Interviewer: What is the target?

Designer: A DUF2218 domain-containing protein from Actinomycetes, possibly just one domain of it. The site is a mostly helical surface mixing charged and hydrophobic side chains. Every structure and outcome here is computed, with no experiment to confirm it.

Interviewer: The target sequence is MSDERSSTASVSTTSPERYAKQLAAHLGRRAQVRQIDGDTEITFDEGACLLQPGDNVLHLRASSRDEDGLAIVKDVVGRHLERFGQRHELRVDWHDE

The starting binder, a nanobody numbered sequentially along its chain, is QVKLEESGGGSVQTGGSLRLTCAASGRTSDIFYMGWFRQAPGKEREFVSGIYWVVSRPGYADSVKGRFTISRDNAKNTVDLQMNSLKPEDTAIYYCAAIDLDSLGTRPEDFDYWGQGTQVTVSS

Backbone model:
């Protein structure tokens, strides 16, 4: 059984699909991007993040084999999303599971 | 832009110690990974040590493993390299370097920002 660590965030936005596409386009330069039934998965060497657009919300689920990898994935995805949404003061608040 | 400034270089005898500090300024929120390279006369620049900005996961070249320790202080925007058990072979110009968040790597070719270098000389 894998010792996966995970963390989630729910980011309020009226443009969840746009931010998911923006994250995928930007991070896909160095990470692998895969579409899964309307969701987007971004895979790094350190772990992965699932982007799930909802009604006025973008759900994020970061995962990794260890806590350091999880921290790196949260940092990369979270910092980029907050920069993309800076004008609207988007905040990514992670909750570890 | 990120600006990097090294300090702590100098001369020491074999078996001695030195501590290098790299201070980052400018857009330090863009830093993903920071570390040290060195270049001896007539040789190519080589990786010495590096560390992620958000976690204490250090990396070391085999030639320095066990003798050098890298650490970071995010509040001061600094990375230190403690160099113990120094050998004449460690004589080089040591460069601080950093990887931008957008590069998402830790390979030598991924380093985006470079300092001017500080001389370390280890005498016999």
């Amino acid at each position: 059984m894998s010792d996966e660590r995970s963390s989630t965030a729910s980011v309020s936005t009226t443009s969840p699909e746009r931010y998911a596409k923006q994250l995928a386009a930007h991070l896909g330069r160095r990470a692998q991007v895969r579409q899964i039934d309307g969701d987007t998965e971004i895979t790094f060497d350190e772990g992965a993040c699932l982007l799930q657009p909802g009604d006025n919300v973008l759900h994020l689920r970061a995962s990794s084999r260890d806590e350091d990898g999880l921290a790196i994935v949260k940092d990369v995805v979270g910092r980029h999303l907050e920069r993309f949404g800076q004008r609207h003061e988007l905040r990514v608040d992670w909750h570890d599971e | 832009q990120v600006k990097l400034e090294e300090s702590g270089g100098g001369s020491v005898q074999t078996g001695g110690s030195l501590r290098l500090t790299c201070a980052a300024s400018g857009r330090t929120s863009d830093i993903f990974y920071m570390g040290w390279f060195r270049q001896a006369p007539g040789k190519e620049r080589e990786f010495v040590s590096g560390i992620y900005w958000v976690v204490s996961r250090p990396g070391y070249a085999d030639s320095v493993k066990g003798r050098f320790t890298i650490s970071r202080d995010n509040a001061k925007n600094t990375v230190d390299l403690q160099m113990n058990s120094l050998k004449p072979e460690d004589t080089a110009i040591y460069y601080c370097a950093a990887i931008d968040l957008d590069s998402l790597g830790t390979r030598p070719e991924d380093f985006d920002y470079w300092g001017q270098g500080t001389q370390v000389t280890v005498s016999s």

Each round mutates the baseline, the best design so far. What does D30->I + Y52->K do?

Designer: The calculation strongly disfavors it. In the baseline, CDR1's D30 forms a salt bridge with target R83, and CDR2's Y52 packs on target I72. Isoleucine cannot pair with arginine, and lysine puts charge beside a hydrophobic residue. The variant has no reliable pose, so these are inferences.

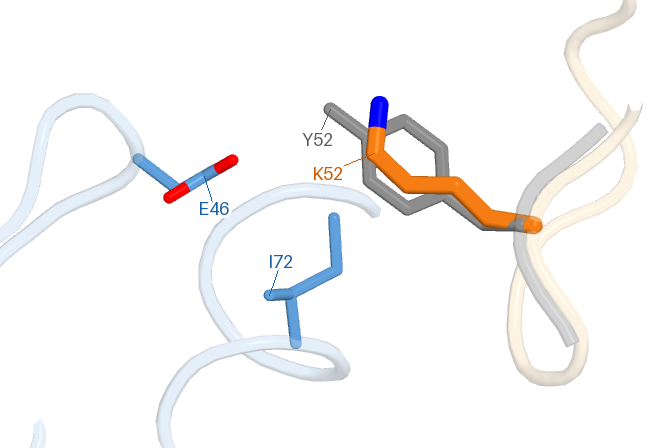
Y52->K near target E46 and I72, with the old side chain gray, the new one orange and target residues blue. The close-ups each come from a single predicted structure, whose polar contacts are dashed; the text follows the consensus of the predictions, so the two can differ.

Interviewer: And R57->F + L101->F?

Designer: Computed binding goes down sharply, and the pose is uncertain. Phenylalanine cannot keep the salt bridges from CDR2's R57 to target D66 and D68. It may also fit poorly where CDR3's L101 meets target V76, R79 and H80.

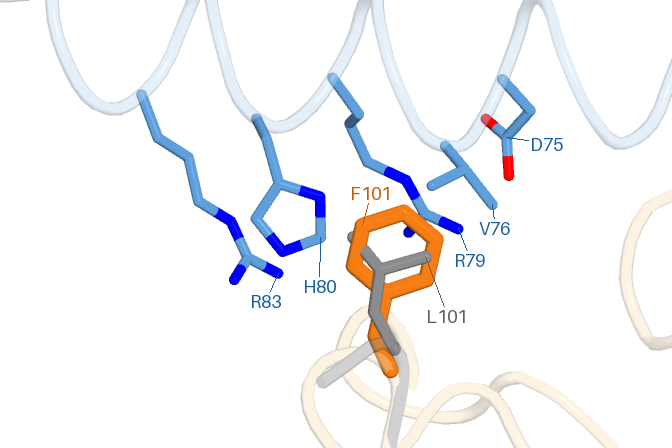
L101->F near target V76, R79 and H80.

Interviewer: What about D30->K + V55->E?

Designer: Predicted affinity falls steeply. No dependable pose emerges, but repulsion is plausible: lysine replaces the partner of target R83, and glutamate replaces a CDR2 valine lying against target D68 and I72.

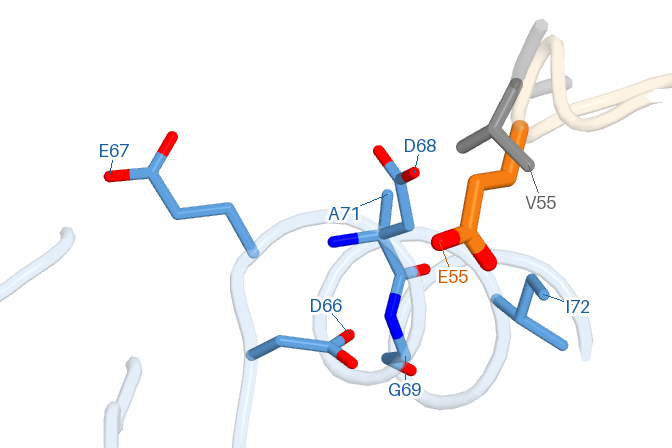
V55->E, laid onto the baseline pose, near target D68 and I72.

Interviewer: How does S29->D + L104->W fare?

Designer: It is strongly favored by the calculation and becomes the baseline. CDR3's L104 packs on target R30 and V76, while tryptophan also reaches L27, A31, F44 and H80, probably filling a largely hydrophobic patch. CDR1's D29 keeps serine's backbone hydrogen bond to target R79. Binder D100 gains a salt bridge to target R83, and L101 a backbone bond to target H80, though a couple of other contacts lapse. The mutations share the credit.

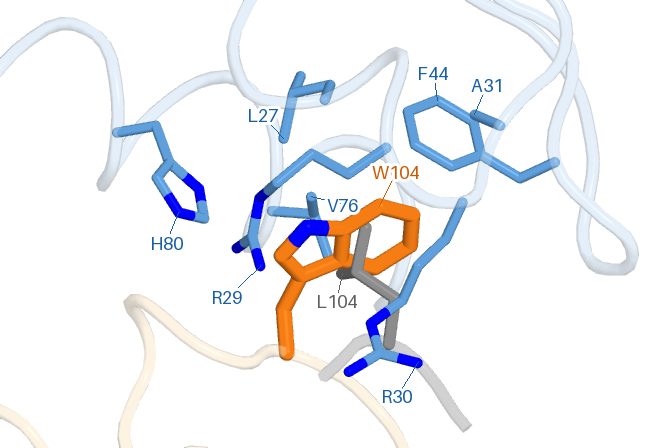
L104->W among target L27, R30, F44, V76 and H80.

Interviewer: What happens with I31->Y + Y52->D + L101->A?

Designer: That is computed to be very unfavorable, with no trustworthy pose. Aspartate would face target E46, which Y52 now hydrogen-bonds, and alanine would shed L101's packing on target R79, H80 and R83. CDR1's I31 binds target R79 through its backbone, so tyrosine's effect is unclear.

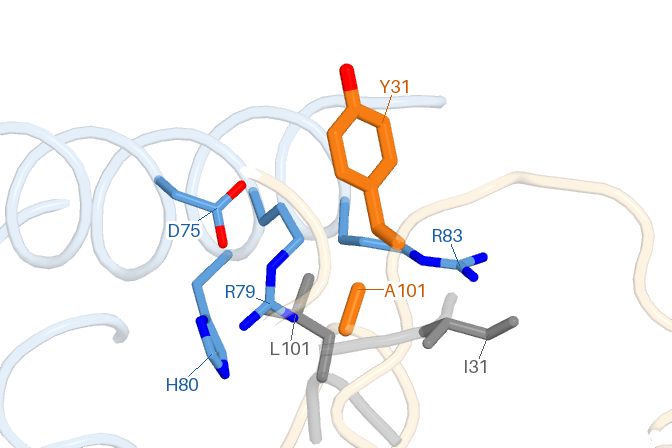
L101->A and I31->Y near target R79, H80 and R83.

Interviewer: And D30->N + F32->Y + R57->K?

Designer: Predicted affinity rises, and all three are carried forward. N30 hydrogen-bonds target R83 in place of the salt bridge, CDR1's Y32 still packs on target V76, and K57 trades a salt bridge with target D66 for packing on D68. Binder V55 gains target A71, while Y52 and S103 lose hydrogen bonds. These contacts don't readily explain the gain.

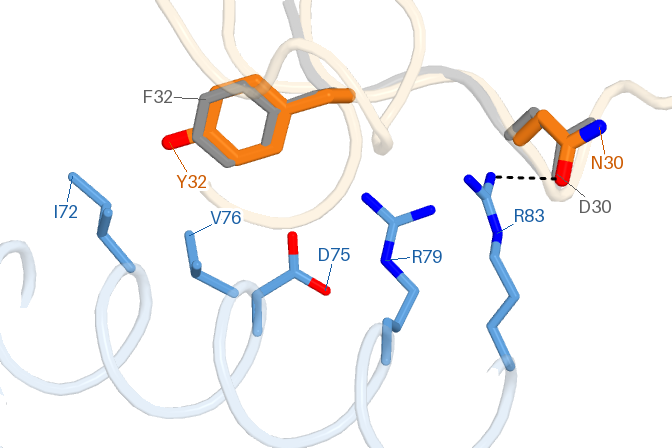
F32->Y and D30->N near target V76, R79 and R83.

Interviewer: What about D102->G + W104->L + D110->F, all in CDR3?

Designer: Computed binding drops a long way. Glycine gives up D102's hydrogen bonds to target H26 and R29, leucine only grazes target R30 and V76, and phenylalanine loses D110's salt bridge to target R30. D100's bridge goes too, suggesting the whole loop loosens.

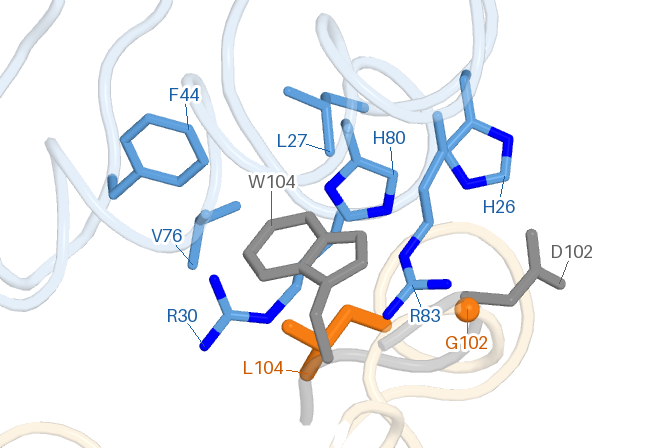
W104->L and D102->G near target H26, R30, F44 and V76.

Interviewer: And Y32->F + G105->T + D110->P?

Designer: The calculation disfavors it. F32 still packs on target V76, but T105 loses glycine's faint touch on target R30, and P110 loses the salt bridge there. Binder D102's backbone bond to target H26 also disappears. Losing the charge pair may contribute, though nothing isolates it.

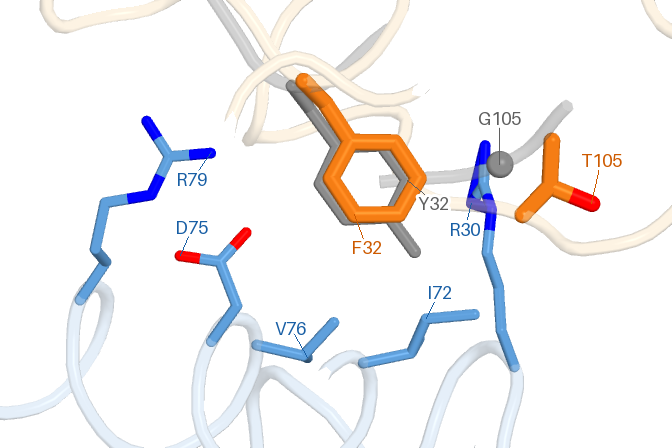
Y32->F and G105->T near target R30 and V76.

Interviewer: How about Y52->L + L101->K?

Designer: Predicted affinity falls heavily, and the binder cannot be placed reliably. Leucine removes the ring lying on target I72, and lysine brings positive charge between target R79 and R83, probably a poor match.

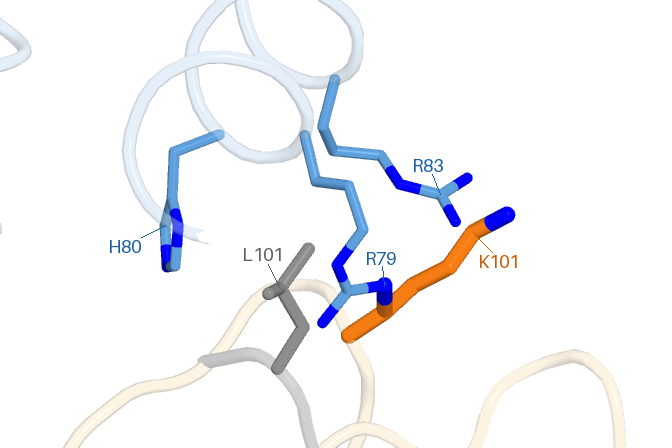
L101->K near target R79, H80 and R83.

Interviewer: What does V55->W + D100->H give?

Designer: It is computed to be highly unfavorable, without a clear pose. Tryptophan may crowd target A71 and I72, where valine fits, and histidine removes the CDR3 acid paired with target R83.

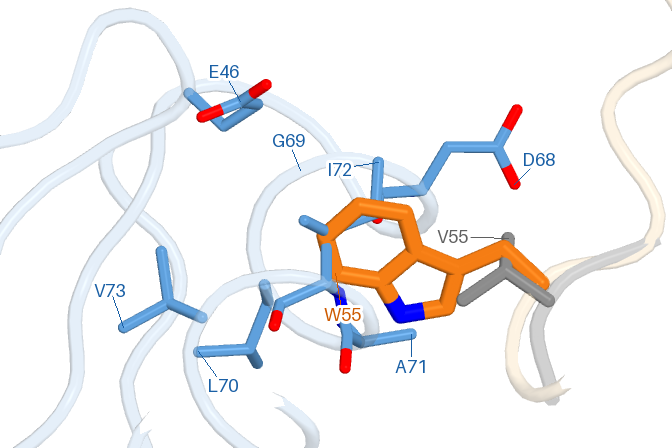
V55->W, laid onto the baseline pose, near target A71 and I72.

Interviewer: And V54->Y + D102->H?

Designer: Computed binding goes up, making this the baseline. CDR2's V54 packs on target D75, whereas tyrosine lies against R79. H102 keeps a backbone bond to target H26 and packs on it, giving up aspartate's other hydrogen bonds. Binder S103 regains its backbone bond to target R30. Rings pack well against arginine and histidine, so either mutation could help.

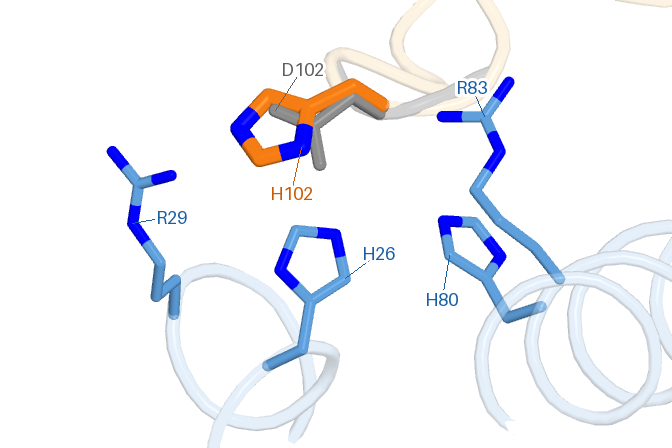
D102->H near target H26, R29 and H80.

Interviewer: What about D29->E + Y52->W?

Designer: The calculation disfavors it by a wide margin, leaving the pose unresolved. Both mutations keep the chemical class but add size, perhaps disturbing the backbone bond to target R79 or the fit on target I72.

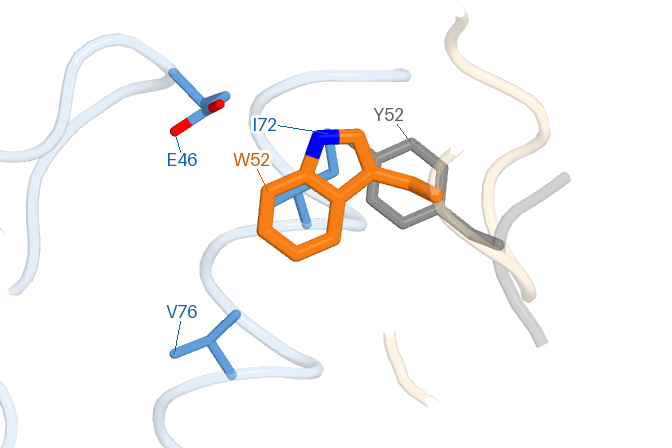
Y52->W near target E46, I72 and V76.

Interviewer: And I31->Q + Y32->Q + Y54->E?

Designer: Predicted affinity falls sharply, with no credible pose. Flexible polar side chains replace the rings on target V76 and R79, and the isoleucine whose backbone binds R79. Lost packing is a likely cause.

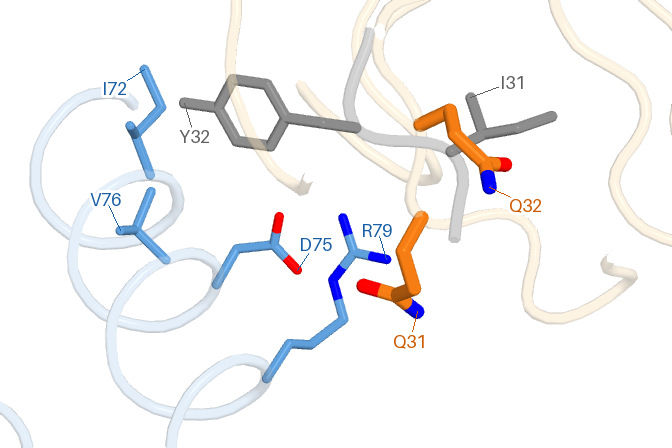
Y32->Q and I31->Q, laid onto the baseline pose, near target V76 and R79.

Interviewer: How does Y32->F + Y54->P + G105->P do?

Designer: Computed binding goes far down, and the pose is doubtful. Phenylalanine can pack on target V76, as seen earlier, so I suspect the prolines. One removes the ring on target R79, and both may distort their loops.

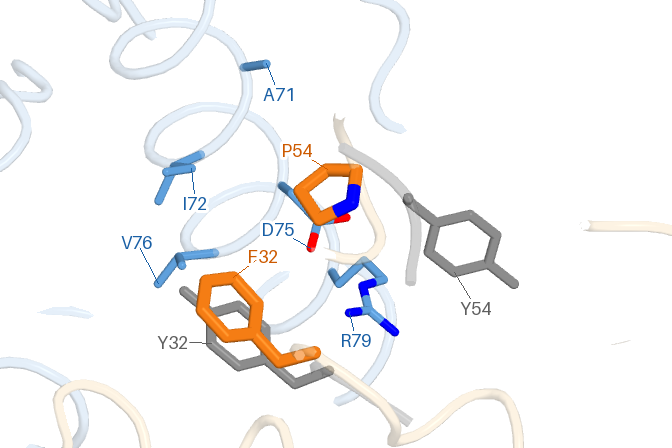
Y32->F and Y54->P near target V76 and R79.

Interviewer: What about Y54->F + W104->Y?

Designer: It is strongly disfavored by the calculation, and no pose is dependable. Tyrosine may be too small or polar for the patch around target L27, F44 and V76, though losing Y54's hydroxyl beside target R79 could also matter.

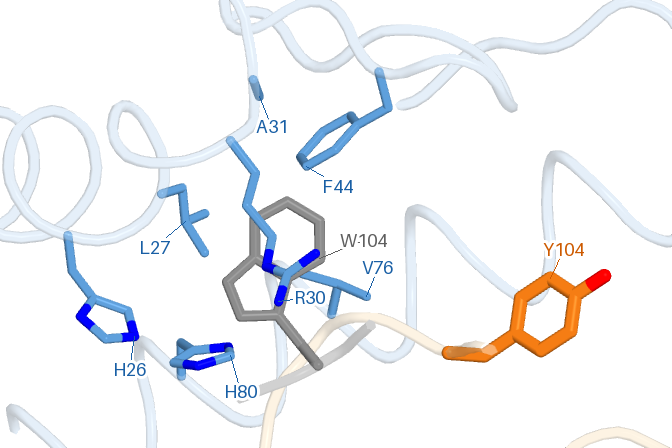
W104->Y, laid onto the baseline pose, near target L27, F44 and V76.

Interviewer: And D29->L + Y52->Q + Y54->F?

Designer: Predicted affinity drops steeply, with the placement uncertain. The binder loses an acid near target R79, its ring on target I72, and Y54's hydroxyl. Their effects cannot be separated.

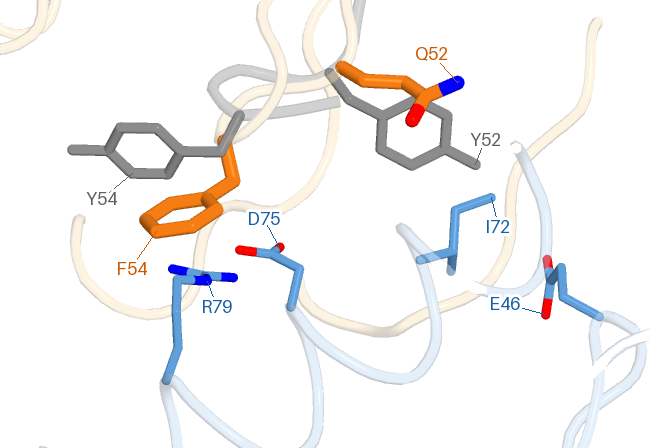
Y54->F and Y52->Q near target I72 and R79.

Interviewer: What does K57->I + S103->D do?

Designer: That is computed to be very unfavorable. I57 keeps target D68 and adds I72, but binder V55 shifts from I72 to D75. CDR3's D103 loses serine's backbone bond to target R30 and only brushes R29. Binder D29 and D100 lose their links to target R79 and R83, so the binder seems to sit differently.

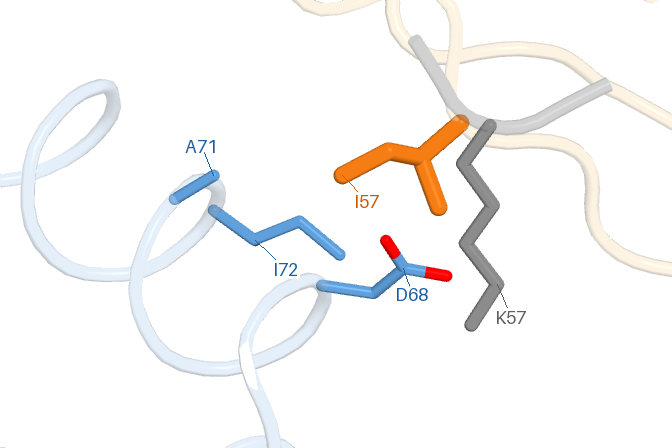
K57->I near target D68, A71 and I72.

Interviewer: And Y32->F + L101->A?

Designer: Computed binding goes down greatly, without a reliable pose. Phenylalanine can preserve packing on target V76, so the likelier cause is alanine, too short to cover target R79, H80 and R83.

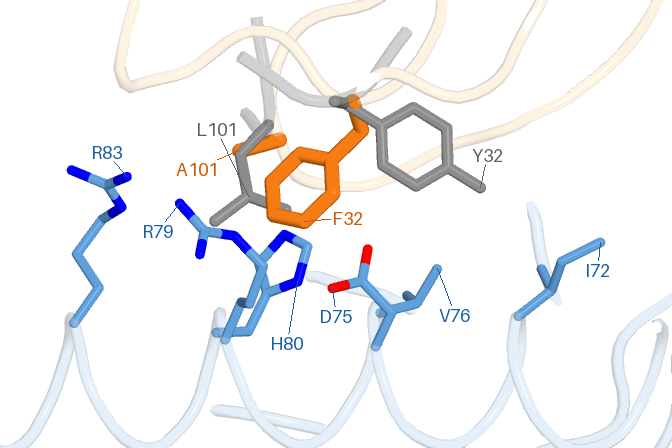
L101->A and Y32->F near target V76, R79, H80 and R83.

Interviewer: Which design comes out best?

Designer: The one carrying S29->D + D30->N + F32->Y + V54->Y + R57->K + D102->H + L104->W. Its predicted affinity is far above the start's, and its modelled interface is confident. Its sequence is QVKLEESGGGSVQTGGSLRLTCAASGRTDNIYYMGWFRQAPGKEREFVSGIYWYVSKPGYADSVKGRFTISRDNAKNTVDLQMNSLKPEDTAIYYCAAIDLHSWGTRPEDFDYWGQGTQVTVSS

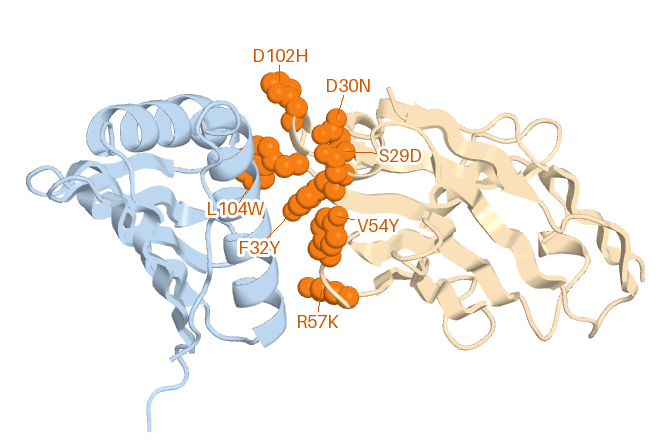
The final complex, with the target pale blue, the binder pale orange and changed side chains as orange spheres.

Interviewer: What does this target want from a binder?

Designer: The predictions favor a large aromatic at binder position 104, with tryptophan covering target L27, R30, F44, V76 and H80. Beside it, they favor leucine at 101 against target R79, H80 and R83, and histidine at 102 on target H26. Binder tyrosines at 32, 52 and 54 cover target V76, I72 and R79, with compact V55 on target A71 and I72, and K57 by target D68.

The target's arginines take polar partners: binder D100 and N30 for R83, D110 for R30, and the CDR1 backbone for R79. The predictions argue against replacing Y52 or L101, shrinking W104, removing those acids, putting charge or bulk at 55, or adding loop prolines. Every round combines mutations, so each single-position preference remains an inference.